# Designing a minibinder for non-specific lipid-transfer protein B

The target, non-specific lipid-transfer protein B from fabids: VNCGQVNKALSSCVPFLTGFDTTPSLTCCAGVMELKRLAPTVKDKRIACECVKTAAARYPNIREDAASSLPYKCGVVINVPISKTTNCHEIN

The starting binder, 63 residues long: QPIYEYFERLRNGEDYEEVKEEFAEFLREAQEENGMSQERVNEALRSLEIFYEDKLEAEREEQ

Backbone model:
Amino acid sequence: VNCGQVNKALSSCVPFLTGFDTTPSLTCCAGVMELKRLAPTVKDKRIACECVKTAAARYPNIREDAASSLPYKCGVVINVPISKTTNCHEIN
Amino acid sequence: QPIYEYFERLRNGEDYEEVKEEFAEFLREAQEENGMSQERVNEALRSLEIFYEDKLEAEREEQ
């Protein structure tokens, strides 16, 4: 997996992640499912984790509460943290 | 009016300047009606710009 793929998968989630929208769109949730598909291995999960952190740093106001709730609100169980502050080296 | 609709229009190939102009108008109305700060307006516009830049970069890499 690479950051281009991760960014594309989560790009529709930006309105929710920044707090402008209160609910993730259907396209956003499809992107969360795609992120899960892109990261089947621990190595991929760590790479995806770093990509998420890099992307989050570019946006002015990604909310941690929105990011942490995103998989739950989409009904997706995912082992890749969607967070600005994750210690990606500790992902197993 | 959820803002994700503007992002989707851009994703579907609509013109960036047109979508941006309409988004800016929507944000001005939200500012007047709901008291949205100028800082939040600027954040929303910057987010749309970043989204567009990433879309263009992805398209160039496919060519």

The target site includes a helical surface bearing K8, S11, S12, V14, P15 and T18, a loop with F20 and D21, and patches around S25 and Y59. The binder meets it mainly through its first and third helices. The structures and binding effects described here are all computed, and none has been measured.

Each candidate is built from, and compared with, the working design, meaning the best so far. Residues below belong to the binder unless marked as the target's.

## 1. E43L

E43, in the third helix, rests against target P60 and N61 and hydrogen-bonds to the latter. Does the E43L candidate still hold onto the target as well as before?

Result: No, it is predicted to hold on far less well, and is dropped. No reliable binding pose emerges. Leucine's side chain cannot hydrogen-bond, which may explain the loss.

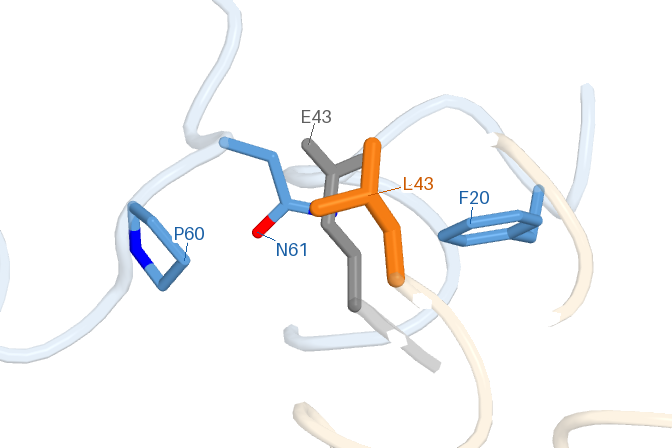
E43L beside target F20, P60 and N61, with the old side chain gray, the new one orange and target residues blue. In every panel, a dashed line is a polar contact in that particular model; the text counts only contacts that most of the models share.

## 2. Y4M, M36H, F51D

Y4 contacts target P15, D21 and S25, M36 meets target F20, and F51 meets target S11. What is the binding consequence of Y4M, M36H and F51D?

Result: Greatly reduced predicted binding, with no dependable pose. Losing two aromatic rings and adding a charge may spoil the packing, but no single mutation can be blamed.

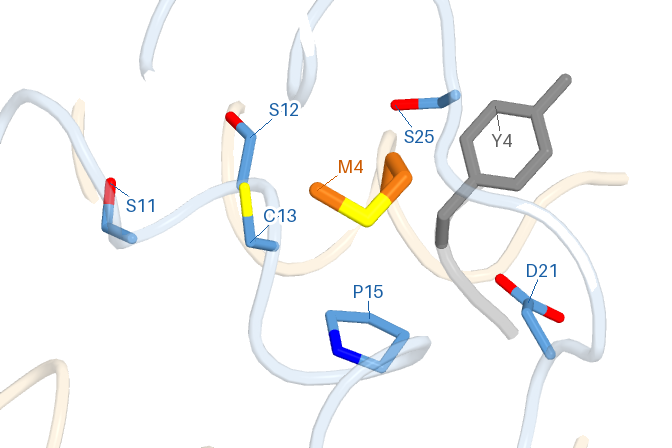
Y4M near target P15, D21 and S25.

## 3. P2A, Y4S, E8L

P2 grazes target D21, Y4 lies against target P15 and S25, and E8 touches target T27 and hydrogen-bonds to target S12. Would P2A, Y4S and E8L tighten or loosen the grip?

Result: Loosen it, the prediction says. The new contacts are uncertain, though serine offers less packing surface and leucine cannot replace glutamate's hydrogen bond.

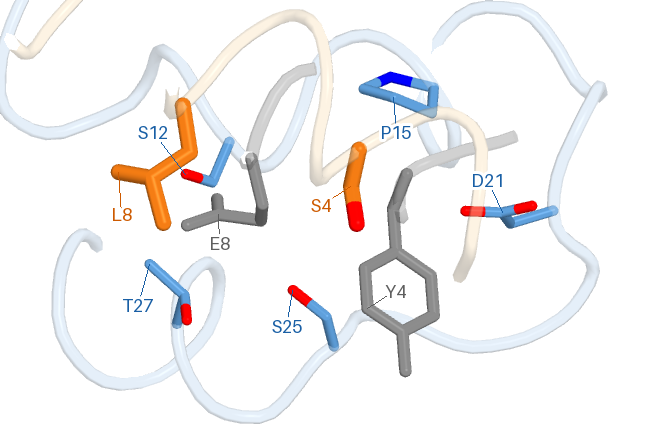
Y4S and E8L near target S12, P15, S25 and T27.

## 4. Y4I, E8A, S47Y

Y4 and E8 reach target P15 and S12 respectively, while S47 leans on target Y59. Could Y4I, E8A and S47Y give a tighter hold?

Result: No, a much looser hold is predicted, and the binder's placement is unclear. Tyrosine may crowd position 47, or the trimmed first helix may lose its footing.

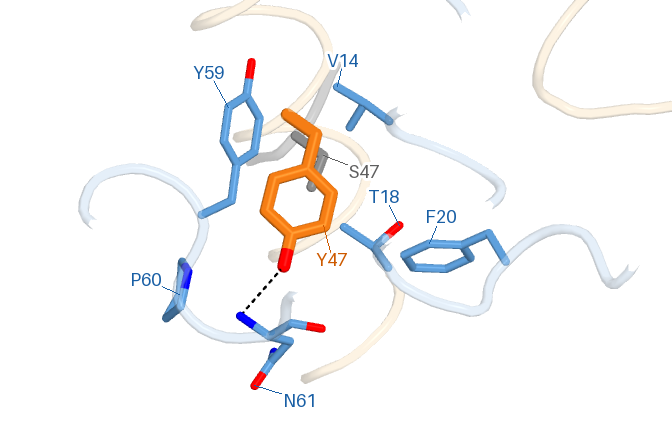
S47Y among target V14, T18, F20 and Y59.

## 5. R11H

R11, in the first helix, hydrogen-bonds to target S12. Claim: the R11H candidate and the working design bind about equally. True or false?

Result: False; the candidate is predicted to bind worse. Its pose is unresolved, but histidine may be too short to reach as arginine does.

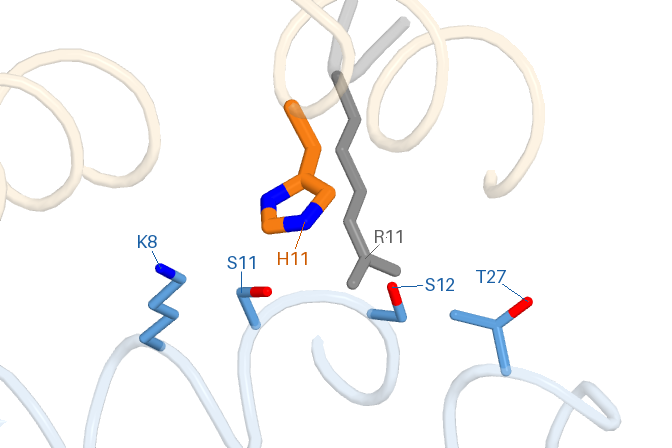
R11H near target K8, S11, S12 and T27.

## 6. R11A, A44H

R11 bonds to target S12, and little A44 sits against target F20. With R11A and A44H, does the binder hold on as well as before?

Result: No, its computed hold is far weaker, with no trustworthy pose. A lost hydrogen bond and crowding at target F20 are both plausible causes.

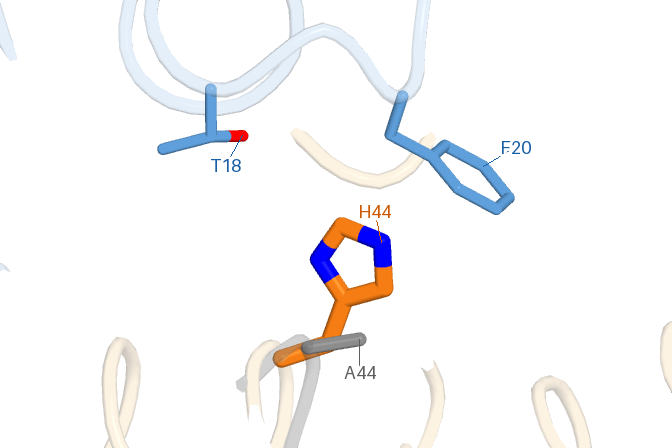
A44H beside target T18 and F20.

## 7. E8I, I50T

E8 contacts target S12 and T27, while I50 nestles against target R58 and Y59. How do E8I and I50T affect binding?

Result: Predicted binding falls sharply, so the starting sequence is still the working design. The pose is uncertain; trading away both a polar contact and hydrophobic packing may be responsible.

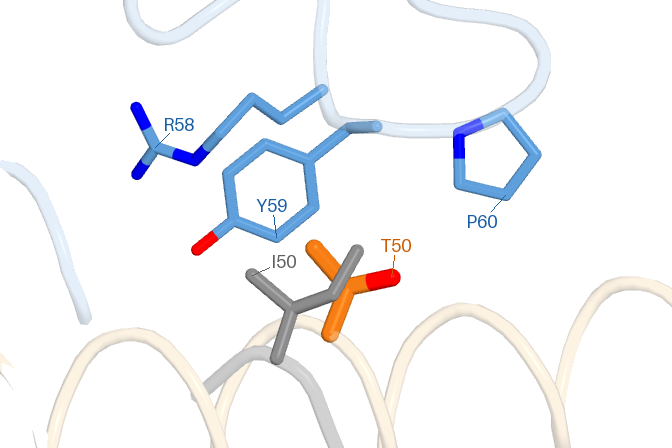
I50T beside target R58, Y59 and P60.

## 8. I3H, F51A, K55L

I3 rests on target P15 and F20, F51 touches target S11, and K55 has no lasting target contact. Would I3H, F51A and K55L tighten or loosen the grip?

Result: Tighten it greatly, by prediction, and all three join the working design. H3 still meets target P15 and F20, A51 skims target Y59, and L55 lies against target K8. E8 and R11 give up their hydrogen bonds to target S12, with E8 now bonding to target S25 and T27, and R11 to the backbone of target K8.

Leucine may remove repulsion between two lysines, and the smaller A51 may let the helices resettle. Their separate contributions are unknown.

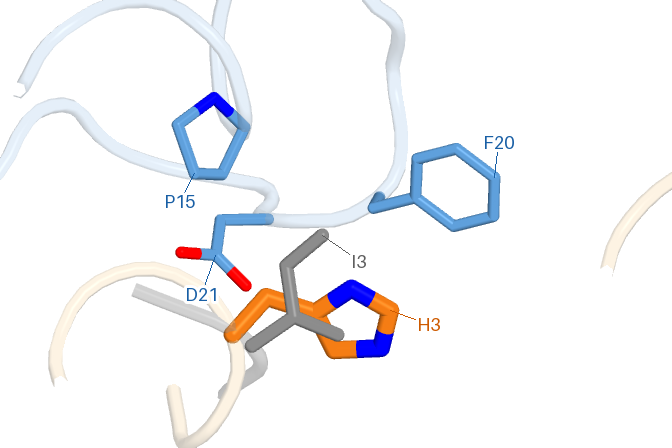
I3H beside target P15, F20 and D21.

## 9. E29R

E29, in the second helix, makes no persistent contact with the target. Could E29R give a tighter hold?

Result: No, the modelled hold stays similar, and E29 is retained. Arginine also stays clear of the target, probably explaining why reversing the charge matters little.

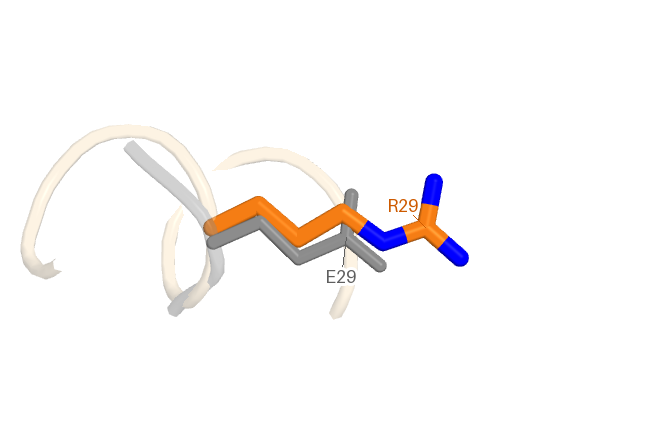
E29R, with no target residue close enough to draw.

## 10. E43W

E43 currently rests against target P60. Claim: the E43W candidate and the working design bind about equally. True or false?

Result: False; predicted binding is far worse. W43 touches target P60 and N61, but M36 leaves target F20 and D54 loses a hydrogen bond to target Y59. Together with E43L, this suggests that a hydrophobic side chain suits the position poorly.

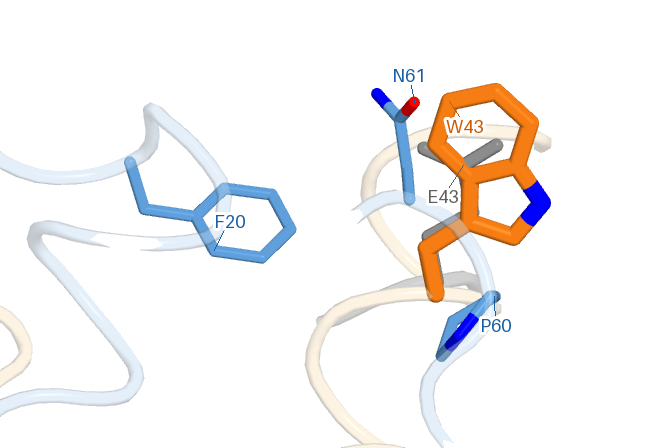
E43W beside target F20, P60 and N61.

## 11. S47N

S47, in the third helix, touches target Y59. Does the S47N candidate hold on as well as before?

Result: Yes, and even better in the prediction, so S47N is carried forward. N47 keeps the contact with target Y59, reaches target V14 and hydrogen-bonds to target T18. Its amide seems to supply useful reach and polarity without much bulk.

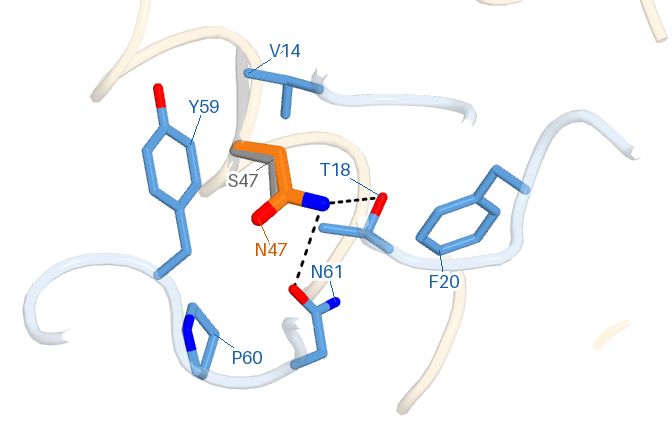
S47N among target V14, T18 and Y59.

## 12. Y4H, N34R, A51F

Y4 contacts target D21 and S25, N34 has no regular target partner, and A51 makes a backbone hydrogen bond with target Y59. What do Y4H, N34R and A51F do to binding?

Result: They reduce predicted binding. H4 adds contact with target P15 and a hydrogen bond to target D21, F51 meets target S11, and R34 stays unengaged. However, R11's bond to the backbone of target K8 disappears, L55 leaves that residue, and D54 leaves target N7. The restored phenylalanine may prop this end of the interface open.

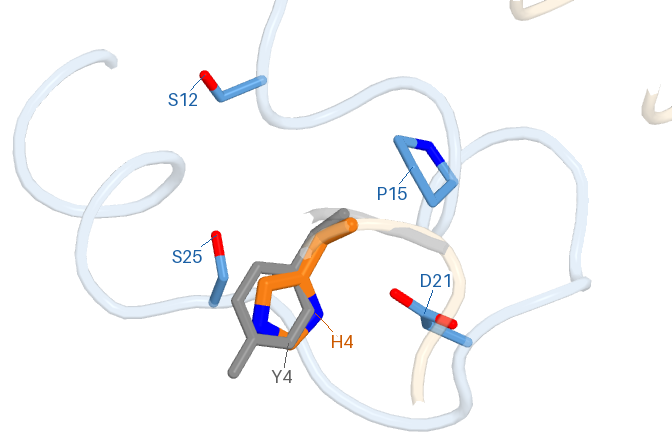
Y4H near target P15, D21 and S25.

## 13. R11H, A44G

R11 hydrogen-bonds to target S11 and the backbone of target K8, while A44 meets target F20. Would R11H and A44G tighten or loosen the grip?

Result: Loosen it, as modelled. H11 only brushes target K8, S11 and S12, and G44 hardly reaches target F20. Shorter side chains probably weaken both patches, and glycine may also destabilize the helix.

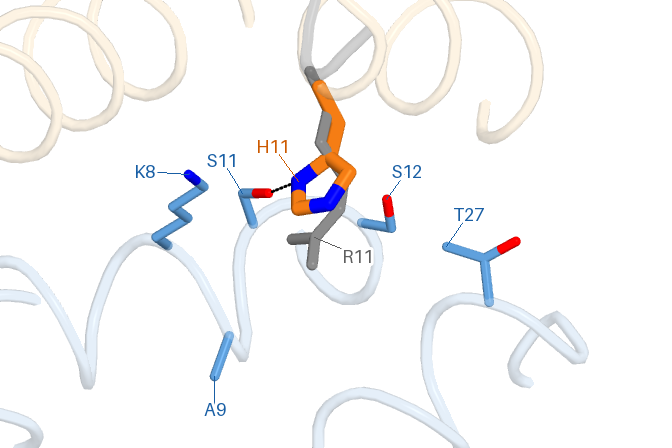
R11H beside target K8, S11 and S12.

## 14. R11H, F23Y

R11 bonds to target K8 and S11, whereas F23, in the second helix, has no sustained target contact. Could R11H with F23Y give a tighter hold?

Result: No, the expected hold stays similar, and the working design is unchanged. H11 lies against target K8 and bonds to target S11. Y23 stays off the interface, while H3 gains packing against target D21. F23Y may indirectly offset a cost of R11H.

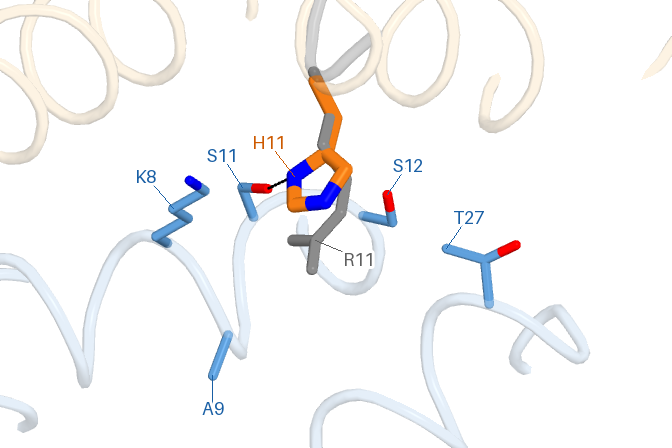
R11H near target K8, A9 and S11.

## 15. Q1Y, I50E

Q1, at the chain's tip, has no stable target contact, while I50 lies against target R58 and Y59. Claim: with Q1Y and I50E, binding stays about equal. True or false?

Result: False; it is predicted to be far worse, with no reliable pose. Although glutamate could pair with arginine, this outcome and the earlier I50T candidate hint that hydrophobic packing matters more here.

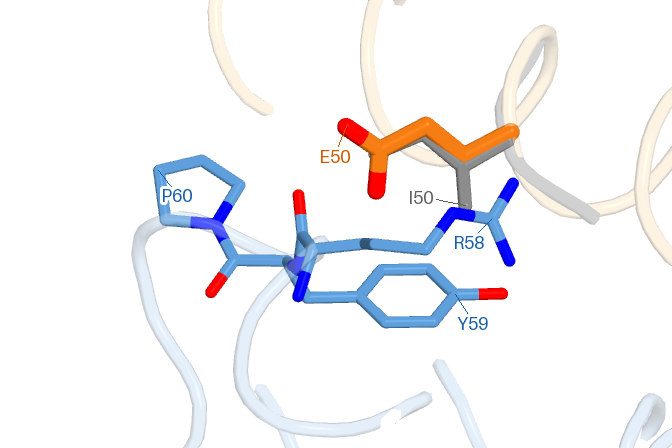
I50E, overlaid on the earlier design's pose, beside target R58, Y59 and P60.

## 16. P2L, R11H, K20R

P2 grazes target D21, R11 bonds to target K8 and S11, and K20 sits outside the interface. With P2L, R11H and K20R, does the binder hold on as well?

Result: No, it is predicted to hold on less well. L2 makes a backbone hydrogen bond with target D21, and R20 remains unengaged. H11 makes only glancing contacts, and R40 loses its bond to the backbone of target T18. Histidine's shorter reach is again a plausible cause.

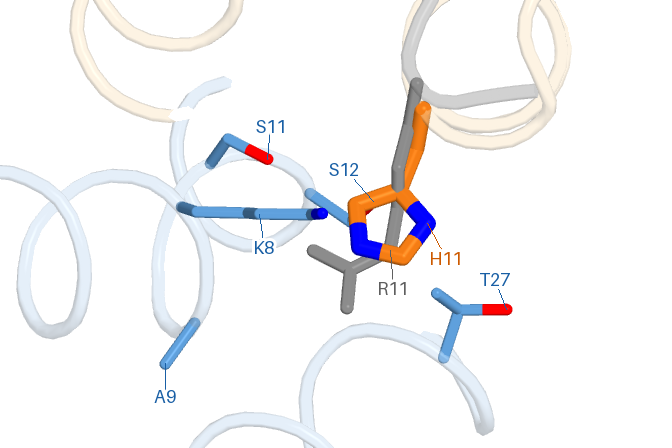
R11H alongside target K8, S11, S12 and T27.

## 17. F7M, D54H, L55P

F7 covers target V14 and P15, D54 touches target N7 and forms a salt bridge with target R58, and L55 meets target K8. What is the binding consequence of F7M, D54H and L55P?

Result: Greatly reduced binding is predicted, and the pose is unresolved. The missing ring, the missing negative charge and proline's tendency to break helices could each contribute.

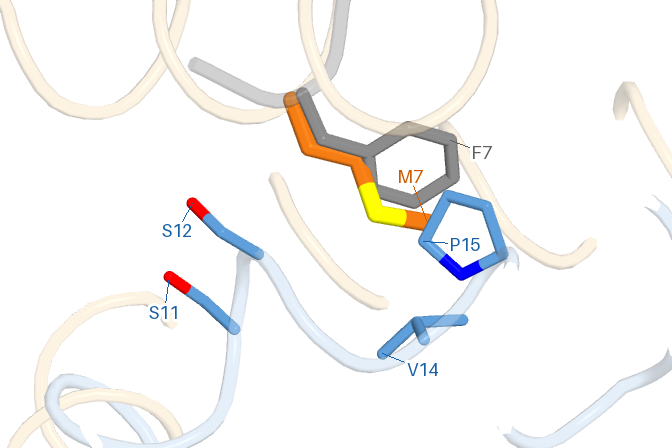
F7M, overlaid on the earlier design's pose, near target V14 and P15.

## 18. F23Y, E61L

F23 lies off the interface, while E61, late in the third helix, hydrogen-bonds to the backbone of target G4. Would F23Y and E61L tighten or loosen the grip?

Result: Tighten it, according to the prediction, and both are kept. L61 only skims target N2 and G4, and Y23 has no lasting target contact. H3 gains packing against target D21, as it did in the other F23Y candidate. These small changes do not clearly explain the gain.

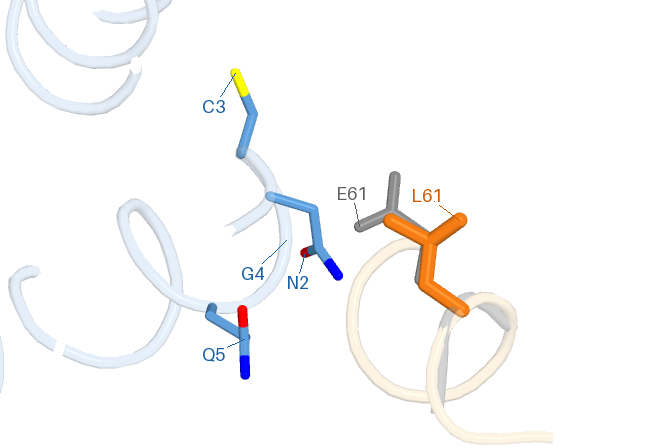
E61L near target N2, C3, G4 and Q5.

## 19. H3F, A44L

H3 fits against target P15, F20 and D21, and A44 also meets target F20. Could H3F and A44L give a tighter hold?

Result: No, the computed hold is far looser, and neither is kept. No dependable pose emerges, but two larger side chains may overcrowd target F20.

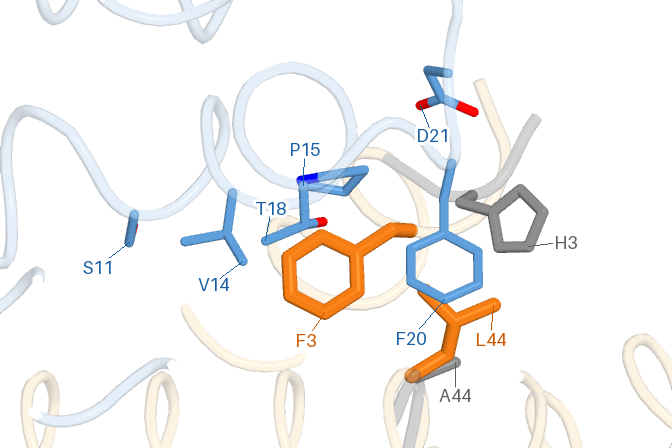
H3F and A44L, overlaid on the earlier design's pose, near target P15, F20 and D21.

## Which design comes out best?

Candidate 18 does, with far better predicted binding than the start and a confidently modelled interface. It carries I3H, F23Y, S47N, F51A, K55L and E61L.

Its sequence: QPHYEYFERLRNGEDYEEVKEEYAEFLREAQEENGMSQERVNEALRNLEIAYEDLLEAERLEQ

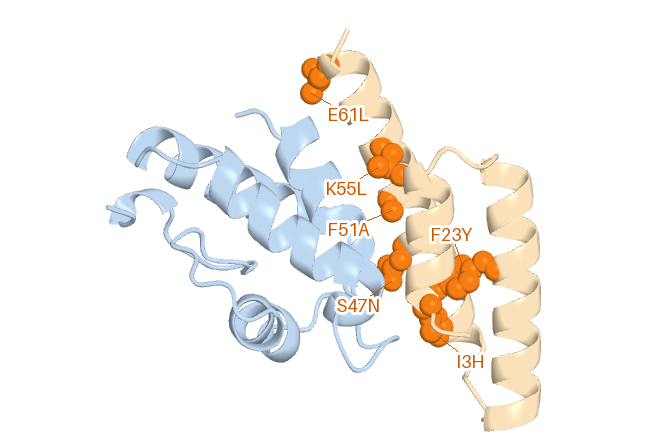
The whole final complex, with the target pale blue, the binder pale orange and side chains that differ from the start as orange spheres.

## What does this target want from a binder?

On the first helix, the predictions favor rings beside long polar side chains. H3, Y4 and F7 together cover target V14, P15, F20, D21 and S25. E8 hydrogen-bonds to target S25 and T27, and R11 to target S11 and the backbone of target K8.

On the third helix, they favor small alanines at 44 and 51, with M36 and R40 joining A44 around target F20. Hydrophobic I50 suits target R58 and Y59, and L55 suits target K8. Polar N47 and E43 bond to target T18 and N61 respectively. Acidic residues supply salt bridges, from E53 and D54 to target R58 and from E62 to target K8.

Single mutations give the clearest support for arginine at 11, glutamate at 43 and asparagine at 47; the other preferences are inferred from combined mutations or modelled contacts. The predictions argue against hydrophobic replacements at 43 and generally against shortening R11. More tentatively, they discourage bulk at 44 or 51, glycine at 44, polar residues at 50 and proline within the third helix.